Side-chain changes in an antibody Fv modelled against a 2Fe-2S ferredoxin

The target was a 2Fe-2S ferredoxin from Alphaproteobacteria: MAHKTPSIHFELTDGSLRTVPAKAGVSLMRHALDNGIPGIPADCGGDCACATCHVHVDPGWFSQLPETTQQESDLLDIVDDLCDVSRLSCQIVVTEDMDGLTVKIPEFYV

The starting design was an antibody Fv: VH: DVQLQESGPGLVKPSQSLSLTCSVTGYSGTGAYIDSWIRQFPGNKLEWMGYITGLGKTKFNPSLKSRFSITRDTSKNQFFLKLNSVTTEDTATYYCTRVDFDINSTAFWGQGTSVTVSS VL: DIQLTQTTSSLSASLGDRVTISCRASQDVGLYFNWYQQKPDGTVKLLIYYISFLHSGVPSRFTASGSGRDYSLAISNLEQEDIATYFCQQYKDTPETFGGGTKLEIK

Modelled complex:
């Protein structure tokens, strides 16, 4: 019997919400790119401040995610609009316990 | 197909500097990546030496920090290792790696290059 | 520094067997835990990322699990190509660290 597919929610800069199917083992950034979520650039070129994969995690979800790695912390150092719930979506691999994970696409000011 | 290839001298004399190049080919990723140097000593022990991010920020193993640096040339898709004042204890196989977050945190490894430090 | 211990350095098994390789971390590393295969010629490939996800192209006879500080890699139906040394890795904190390796031989 099919059951409900786990899902991820992206709040866009205009306040609208986009819901996409969750795929375990796939990064949050890849979810956004594969589903056409605006505000996550398709081409970083490897050194365009991966600030462009920056998201604000819903506070309830932020405490449930694994702590950041040192790699992620180093990448976040230069992010504009950094806040207490900032993560890099490329650094979050979606797991089966993340049904309902909600993030906001921050406005990029650079 | 993404390939990493280490190049440089296989023999270095004590007290000299070791310089290695990692060349990345076939990479077409669009996301962030982390480039690292890892070495494997005789007896199979692996040691993470450090990384450089796509933004040029570096982190080094504290055991090497004063002797070790990583630089890069993004236009050539290359990054470099420099290890100063080598001793025989630096004899190892040196690997370069790239972790690409756009491809589900895929880790690509070079084939390794053997470096012997001896007079 | 976070230490990873693979207490078994060498393992001998027969074709078709199932083996389990263990790795214990000195502290919790969250989900930031990988397994690598190093073939006798020195080539290294990612097998498992994020504790339990198979990297693309890895046969389903490889499985992995872990919780807290205890992690394991299991290989079912051993084949000749599985002759390799297996390393665990954590990348939660720097310095990133590896286990000492478990060499698998087929007798």
């Amino acid at each position: 019997m099919a059951h409900k597919t786990p899902s991820i929610h992206f709040e866009l800069t205009d306040g609208s919400l986009r819901t996409v199917p969750a795929k375990a083992g796939v990064s949050l950034m890849r979810h956004a790119l594969d589903n056409g979520i605006p505000g996550i650039p398709a081409d970083c070129g490897g050194d365009c401040a991966c600030a462009t994969c920056h998201v604000h995690v819903d506070p309830g979800w932020f405490s449930q995610l694994p702590e950041t790695t040192q790699q992620e912390s180093d990448l976040l150092d230069i992010v504009d609009d950094l806040c207490d719930v900032s993560r890099l979506s490329c650094q979050i691999v979606v797991t089966e316990d993340m049904d309902g994970l909600t993030v906001k696409i921050p406005e990029f000011y650079v | 197909d993404v390939q990493l290839q280490e190049s440089g001298p296989g023999l270095v004399k004590p007290s000299q500097s070791l310089s290695l190049t990692c060349s990345v080919t076939g990479y077409s990723g669009t996301g962030a990546y982390i480039d690292s140097w890892i070495r494997q000593f005789p007896g199979n022990k692996l040691e993470w030496m450090g990384y450089i991010t796509g933004l040029g920020k570096t982190k080094f193993n504290p055991s090497l920090k004063s002797r070790f640096s990583i630089t890069r040339d993004t236009s050539k898709n290359q990054f470099f290792l420099k290890l100063n004042s080598v001793t025989t204890e630096d004899t190892a196989t040196y690997y370069c790696t790239r972790v690409d977050f756009d491809i589900n945190s895929t880790a690509f490894w070079g084939q390794g290059t053997s470096v012997t430090v001896s007079s | 520094d976070i230490q990873l211990t693979q207490t078994t350095s060498s393992l001998s098994a027969s074709l078709g067997d199932r083996v389990t390789i263990s790795c214990r971390a000195s502290q919790d590393v969250g989900l930031y835990f990988n397994w690598y295969q190093q073939k006798p010629d020195g080539t290294v490939k990612l097998l498992i990322y994020y504790i339990s996800f198979l990297h693309s192209g890895v046969p389903s006879r490889f499985t992995a699990s872990g919780s807290g500080r205890d992690y394991s890699l299991a290989i079912s139906n051993l084949e000749q190509e599985d002759i390799a040394t297996y390393f665990c890795q954590q990348y939660k904190d720097t310095p990133e660290t590896f286990g000492g390796g478990t060499k698998l031989e087929i007798k």

The site combined a cysteine-rich patch (C50, C53, C90), nearby hydrophobic side chains (M29, L75, I78), and a polar, acidic stretch (E67, Q70, Q71, D74, D77). Loops bearing G25, P66 and V93 faced the light chain. Binder residues are labelled HC (heavy chain) or LC (light chain) and numbered sequentially along each chain; unlabelled residues are the target's. All structures and effects on binding came from computation rather than experiment.

1. LC Y50D/Y91N replaced two tyrosines, the first resting on V93 and T95, the second on T69. Predicted binding was much weaker than for the starting design, and the mutant could not be placed reliably. Small polar side chains probably covered this surface poorly, although neither change was tested alone.

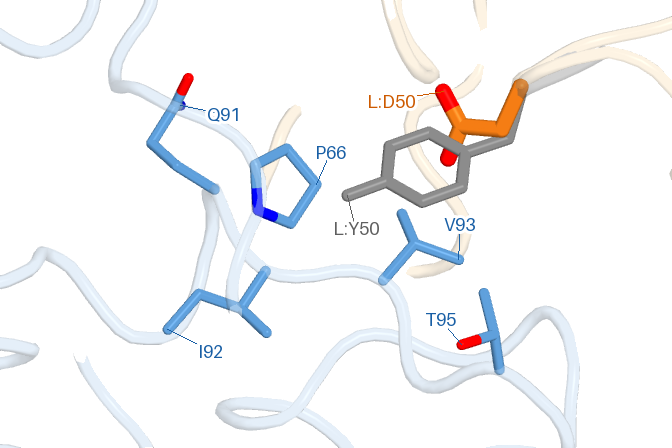
LC Y50D is laid onto the earlier pose near V93 and T95, with the old side chain gray, the new one orange and target residues blue. Throughout, dashed lines are the polar contacts of just the one model drawn; only those that persist from model to model count as bonds in the text.

2. LC I51T altered a CDR-L2 residue with no stable target contact. The mutant was predicted to bind far worse, and no dependable complex emerged. The isoleucine may have supported the loop carrying LC Y50 and LC F53.

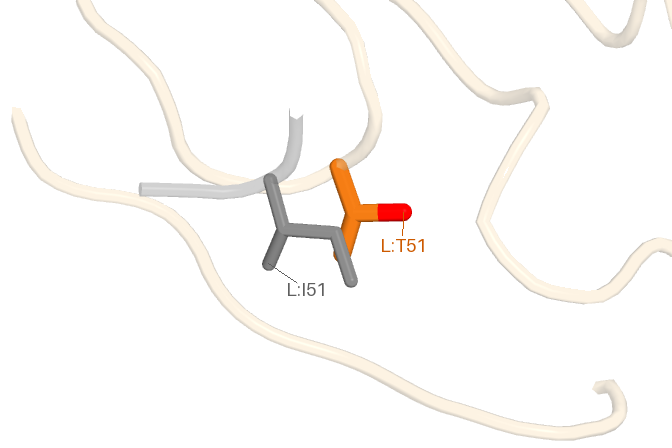
LC I51T is shown with no target residue close enough to draw.

3. In HC Y51W with LC Y32V, the HC tyrosine had hydrogen-bonded to D74 and the Q71 backbone, while the LC tyrosine had lain across P66, E67 and T69. The pair was expected to reduce affinity sharply. Its binding geometry was uncertain, and losing either tyrosine's contacts could have been responsible.

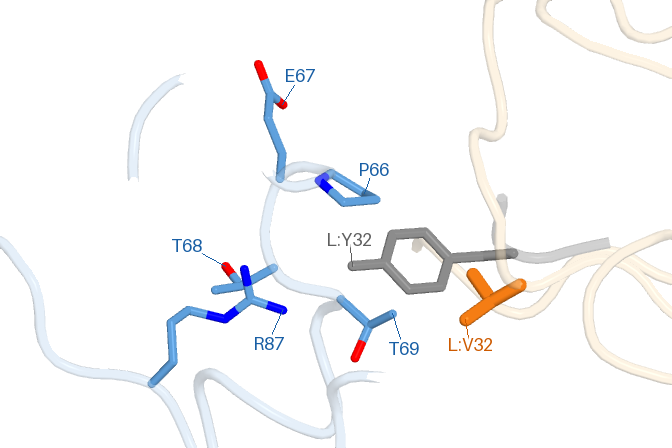
LC Y32V is laid onto the earlier pose beside P66, E67 and T69.

4. HC S105Y with LC Y50L changed a serine that grazed C90 and V93 and the tyrosine on V93 and T95. Predicted binding was essentially unchanged. HC Y105 found no lasting partner, while LC L50 still met V93, suggesting that an aliphatic group could serve there in this setting.

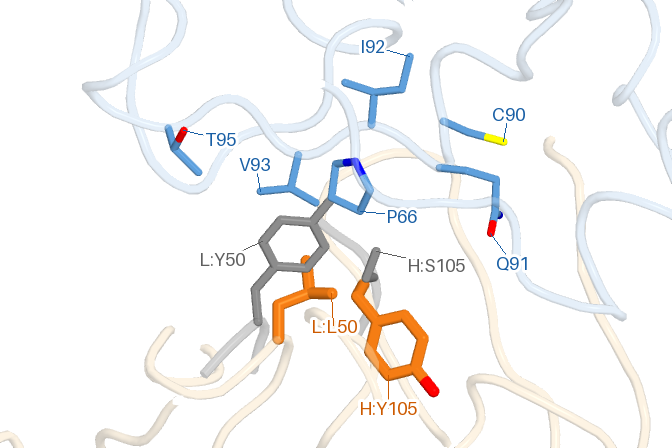
LC Y50L and HC S105Y are shown with C90, V93 and T95.

5. HC A32L enlarged a CDR-H1 residue that touched C50. It was predicted to boost binding and became the best design so far. The leucine reached M29 and C53, while HC I34 and HC L55 gained contact with L75. Fuller hydrophobic packing plausibly helped in this background.

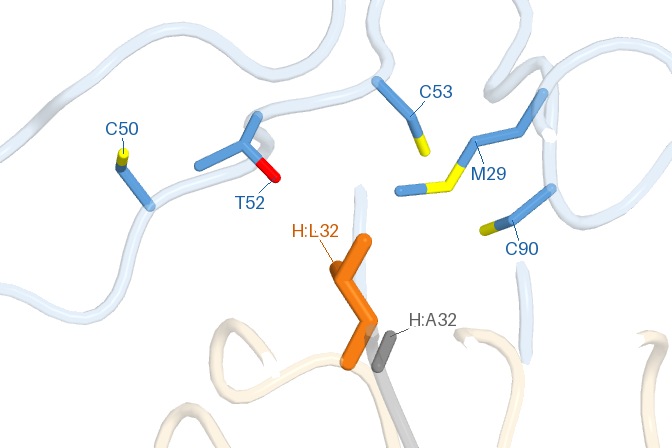
HC A32L is shown among M29, C50, C53 and C90.

6. HC L55F with LC T94S changed a leucine lying against A49, C50, L75 and I78, and a threonine against Q70. Predicted binding was stronger, and both changes were carried forward. The phenylalanine exchanged C50 for A51, and the serine retained Q70. A ring may have suited the nonpolar patch, but the two contributions were not separated.

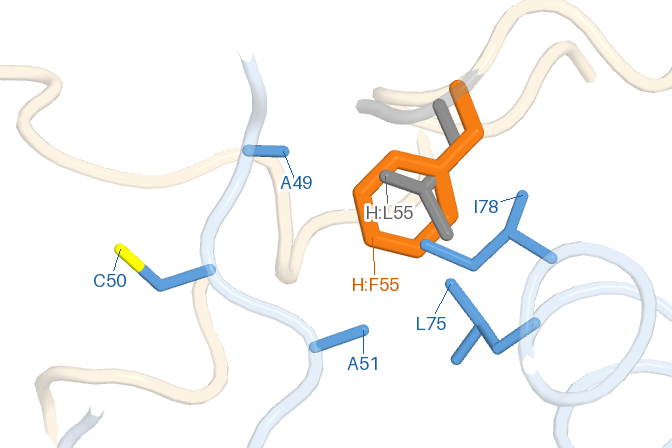
HC L55F is shown with A49, A51, L75 and I78.

7. LC Y49K/Y50H replaced a framework tyrosine hydrogen-bonded to the G25 backbone and its neighbour on V93. The mutant was predicted to bind far worse than the best design so far. No trustworthy pose was found, perhaps because charged or more polar groups fitted these uncharged loops poorly.

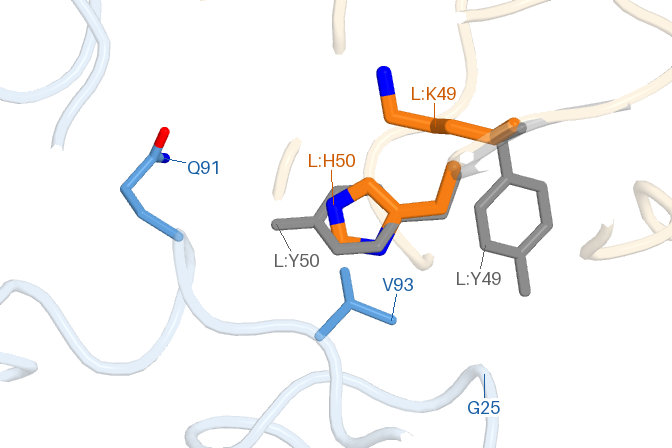
LC Y49K/Y50H is laid onto the earlier pose near G25, Q91 and V93.

8. HC G29I added a side chain where glycine had made no consistent contact. Predicted affinity stayed about level, and the change was not kept. The isoleucine likewise failed to engage the target, and HC L32 lost contact with M29.

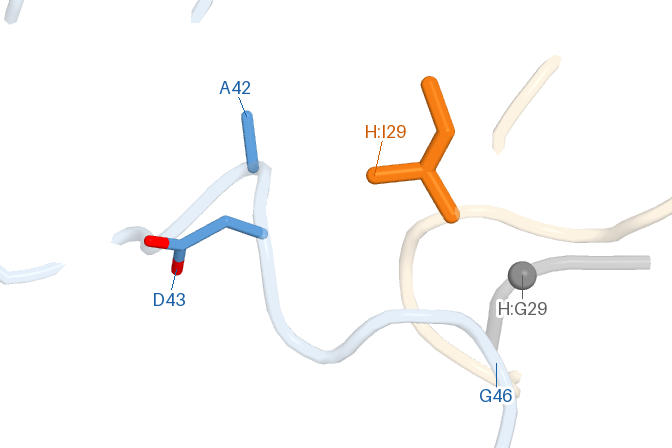
HC G29I is shown near A42, D43 and G46.

9. HC F101L with LC Y50H altered the CDR-H3 ring seated on L75, C90 and Q91, and the tyrosine on V93. Together they were predicted to diminish binding greatly. HC L101 kept L75 and formed a backbone hydrogen bond to Q91 but left C90; LC H50 still touched V93. Reduced aromatic packing was a possible cause, though the histidine could also have contributed.

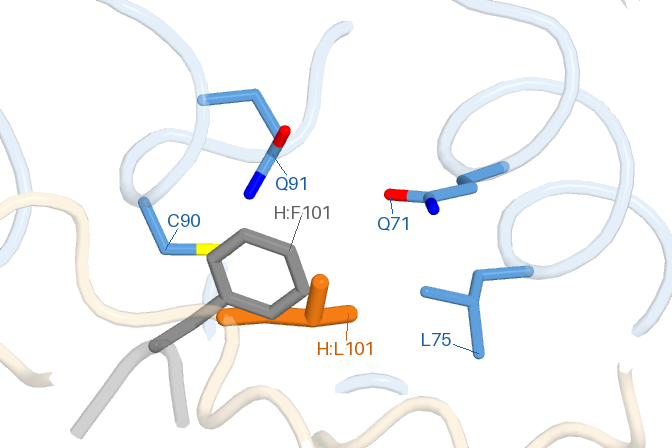
HC F101L is shown with Q71, L75, C90 and Q91.

10. LC Y50L/S94E changed the residues touching V93 and Q70, respectively. Predicted binding was weaker. The Fv adopted a different pose in which neither new residue held a contact. Since LC Y50L had been tolerated in mutant 4, repulsion between the glutamate and the acidic stretch was a plausible but untested explanation.

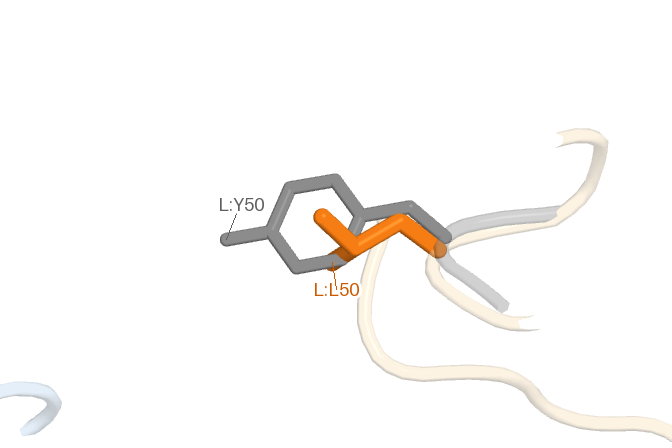
LC Y50L is shown with the old binder laid onto the new pose and no target residue within drawing range.

11. HC S105A removed the hydroxyl from a serine that only brushed C90. The change was expected to enhance affinity and was retained. Alanine made no persistent contact, but HC F101 and HC D102 gained backbone hydrogen bonds to S27, while HC F101 and HC L32 lost some packing. The benefit therefore seemed indirect, perhaps arising from a reseated CDR-H3.

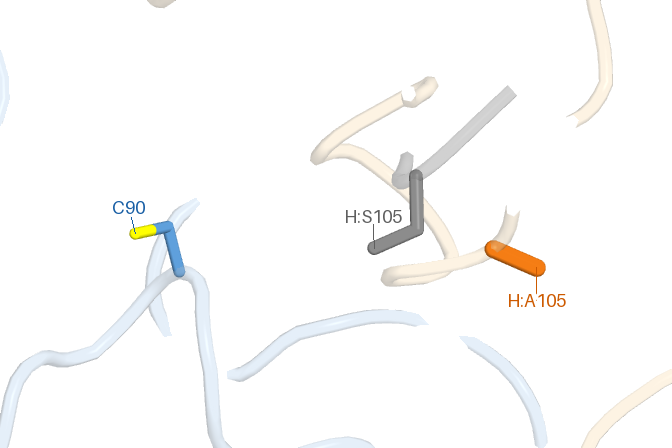
HC S105A is shown beside C90.

12. HC L32A restored alanine where leucine now rested on M29 and C90. The mutant was predicted to bind about as well, and leucine stayed. Alanine had no regular target contact, so the contacts did not explain this tolerance. The earlier advantage of leucine may have depended on its surroundings.

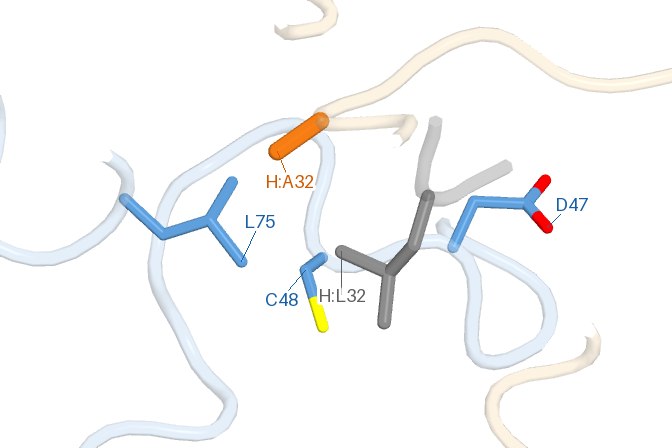
HC L32A is shown near D47, C48 and L75, with the old binder laid onto the new pose.

13. HC G29I/K59R changed the non-contacting glycine and a lysine that touched Q70 and formed a salt bridge with D74. This mutant was predicted to bind better and became the best design so far. The isoleucine now reached M29, the arginine preserved both lysine interactions, and HC L32 regained C53. Added hydrophobic contact may have helped, but HC G29I had been neutral earlier and HC K59R was never tested alone.

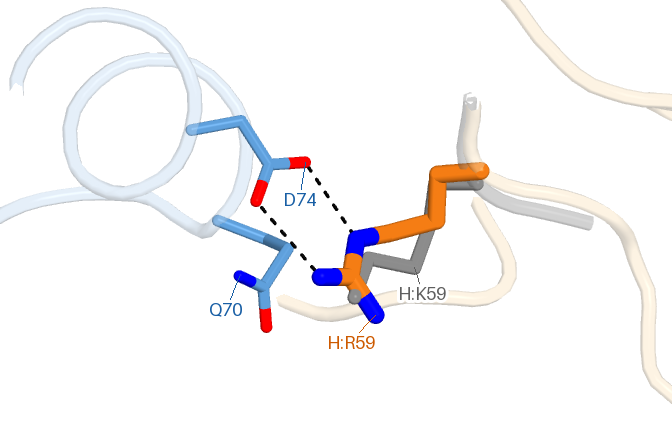
HC K59R is shown with Q70 and D74.

14. LC Y49K alone replaced the tyrosine that lay on G25 and hydrogen-bonded to its backbone. Predicted binding was far weaker. Lysine still touched G25 but lacked the hydrogen bond, and HC I29 lost M29. Proximity to this loop was apparently insufficient without the tyrosine's ring and hydroxyl.

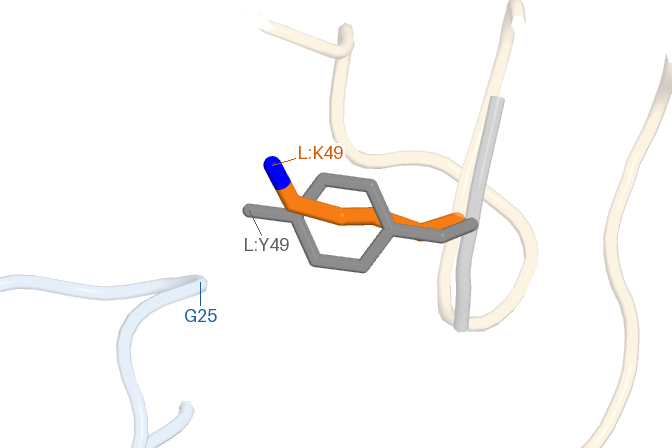
LC Y49K is shown beside G25.

15. LC Y91W enlarged a ring that by then only skimmed T69 and Q71. It was expected to leave affinity much the same and was not adopted. Tryptophan packed against both, but LC K92 lost its backbone hydrogen bond with Q70 and HC Y51 its packing on Q71. Gains and losses may have cancelled.

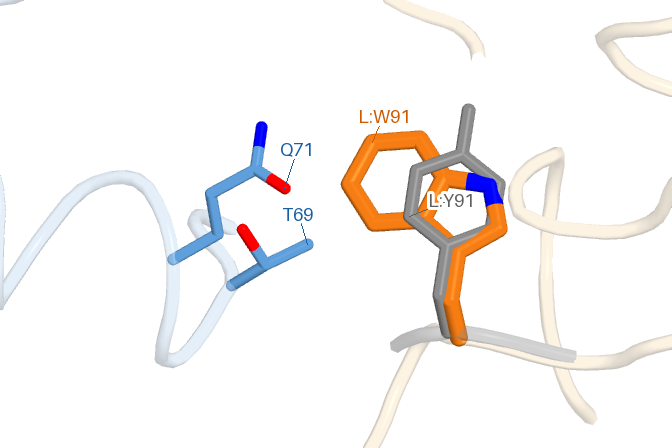
LC Y91W is shown with T69 and Q71.

16. HC F55I with LC Y49E replaced the phenylalanine then on C50 and I78 and the tyrosine at G25. The pair was predicted to diminish binding severely. The isoleucine touched A49 and I78, the glutamate left G25, and the CDR-H3 bonds to S27 disappeared. Mutant 14 suggested that losing the tyrosine could explain much of the decline.

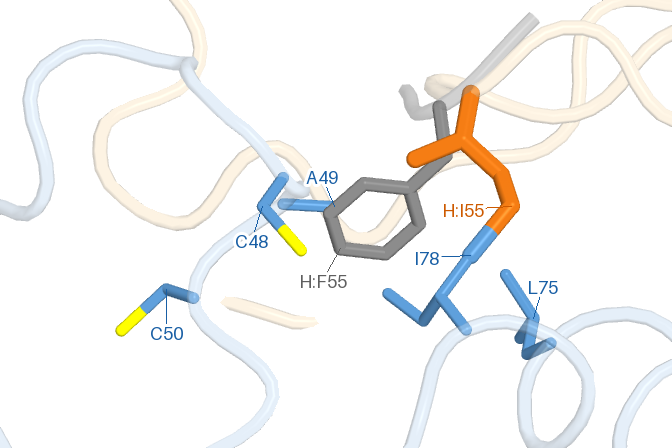
HC F55I is shown with A49, C50 and I78.

17. HC I103L with LC Y91K changed two residues with marginal contacts, the first to G25 and V93, the second to T69 and Q71. The mutant was predicted to bind much worse. Although lysine hydrogen-bonded to Q71 and leucine still grazed V93, HC I29 and HC L32 both lost M29. Either change might have disturbed how the loops sat together.

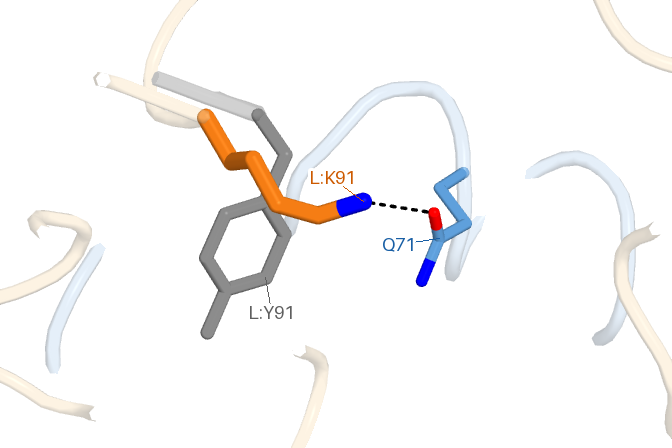
LC Y91K is shown beside Q71.

18. LC S94R lengthened the residue touching Q70. Predicted binding hardly moved, and serine was kept. Arginine added hydrogen bonds to Q70 and a salt bridge with D74, but HC R59 lost Q70 and LC E96 its bond to Q71. With D74 already paired to HC K57 and HC R59, another positive charge probably offered little.

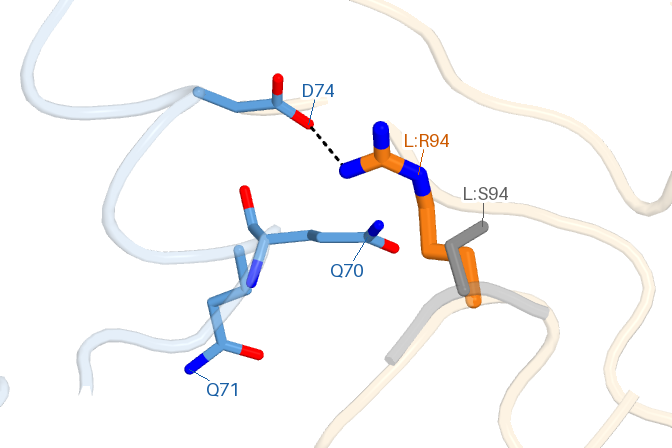
LC S94R is shown with Q70, Q71 and D74.

The best design overall was mutant 13, carrying HC G29I/A32L/L55F/K59R/S105A and LC T94S. It was predicted to bind far better than the starting design, with a confidently modelled interface.

Its sequence was: VH: DVQLQESGPGLVKPSQSLSLTCSVTGYSITGLYIDSWIRQFPGNKLEWMGYITGFGKTRFNPSLKSRFSITRDTSKNQFFLKLNSVTTEDTATYYCTRVDFDINATAFWGQGTSVTVSS VL: DIQLTQTTSSLSASLGDRVTISCRASQDVGLYFNWYQQKPDGTVKLLIYYISFLHSGVPSRFTASGSGRDYSLAISNLEQEDIATYFCQQYKDSPETFGGGTKLEIK

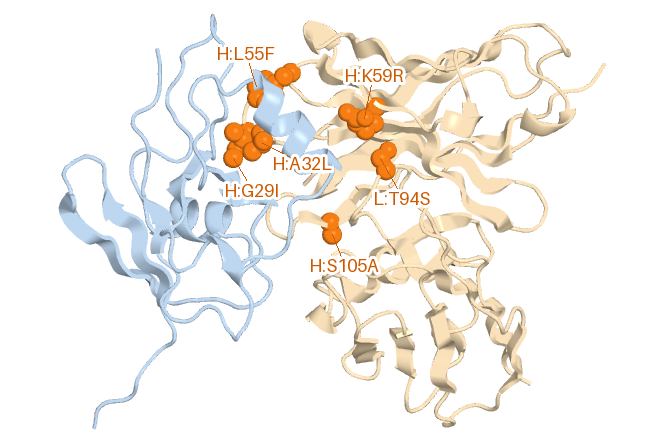
The final complex is shown with the target pale blue, the binder pale orange and the side chains that differ from the start as orange spheres.

Taken together, the predictions favoured hydrophobic coverage of M29, the cysteines, L75 and I78, supplied by HC I29, HC L32, HC I34, HC F55 and HC F101, although HC L32 became dispensable in one background. Complementary charges bordered this patch: HC K57 and HC R59 at D74, HC D102 at R30, and LC K92 at E67. Alanine was favoured over serine at HC 105, apparently for its effect on the loop.

The predictions also favoured keeping tyrosine at LC 49, bonded to the G25 backbone, and isoleucine at LC 51, despite its lack of contact. Support for aromatic residues at HC 51, HC 101, LC 32, LC 50 and LC 91 came from paired changes and was less certain, with leucine tolerated once at LC 50. The changes to avoid were charges at LC 49 and, more tentatively, charged or smaller polar groups at LC 50 and LC 91 and glutamate at LC 94. Extra contacts around Q70 and Q71 brought no predicted gain when they displaced existing ones.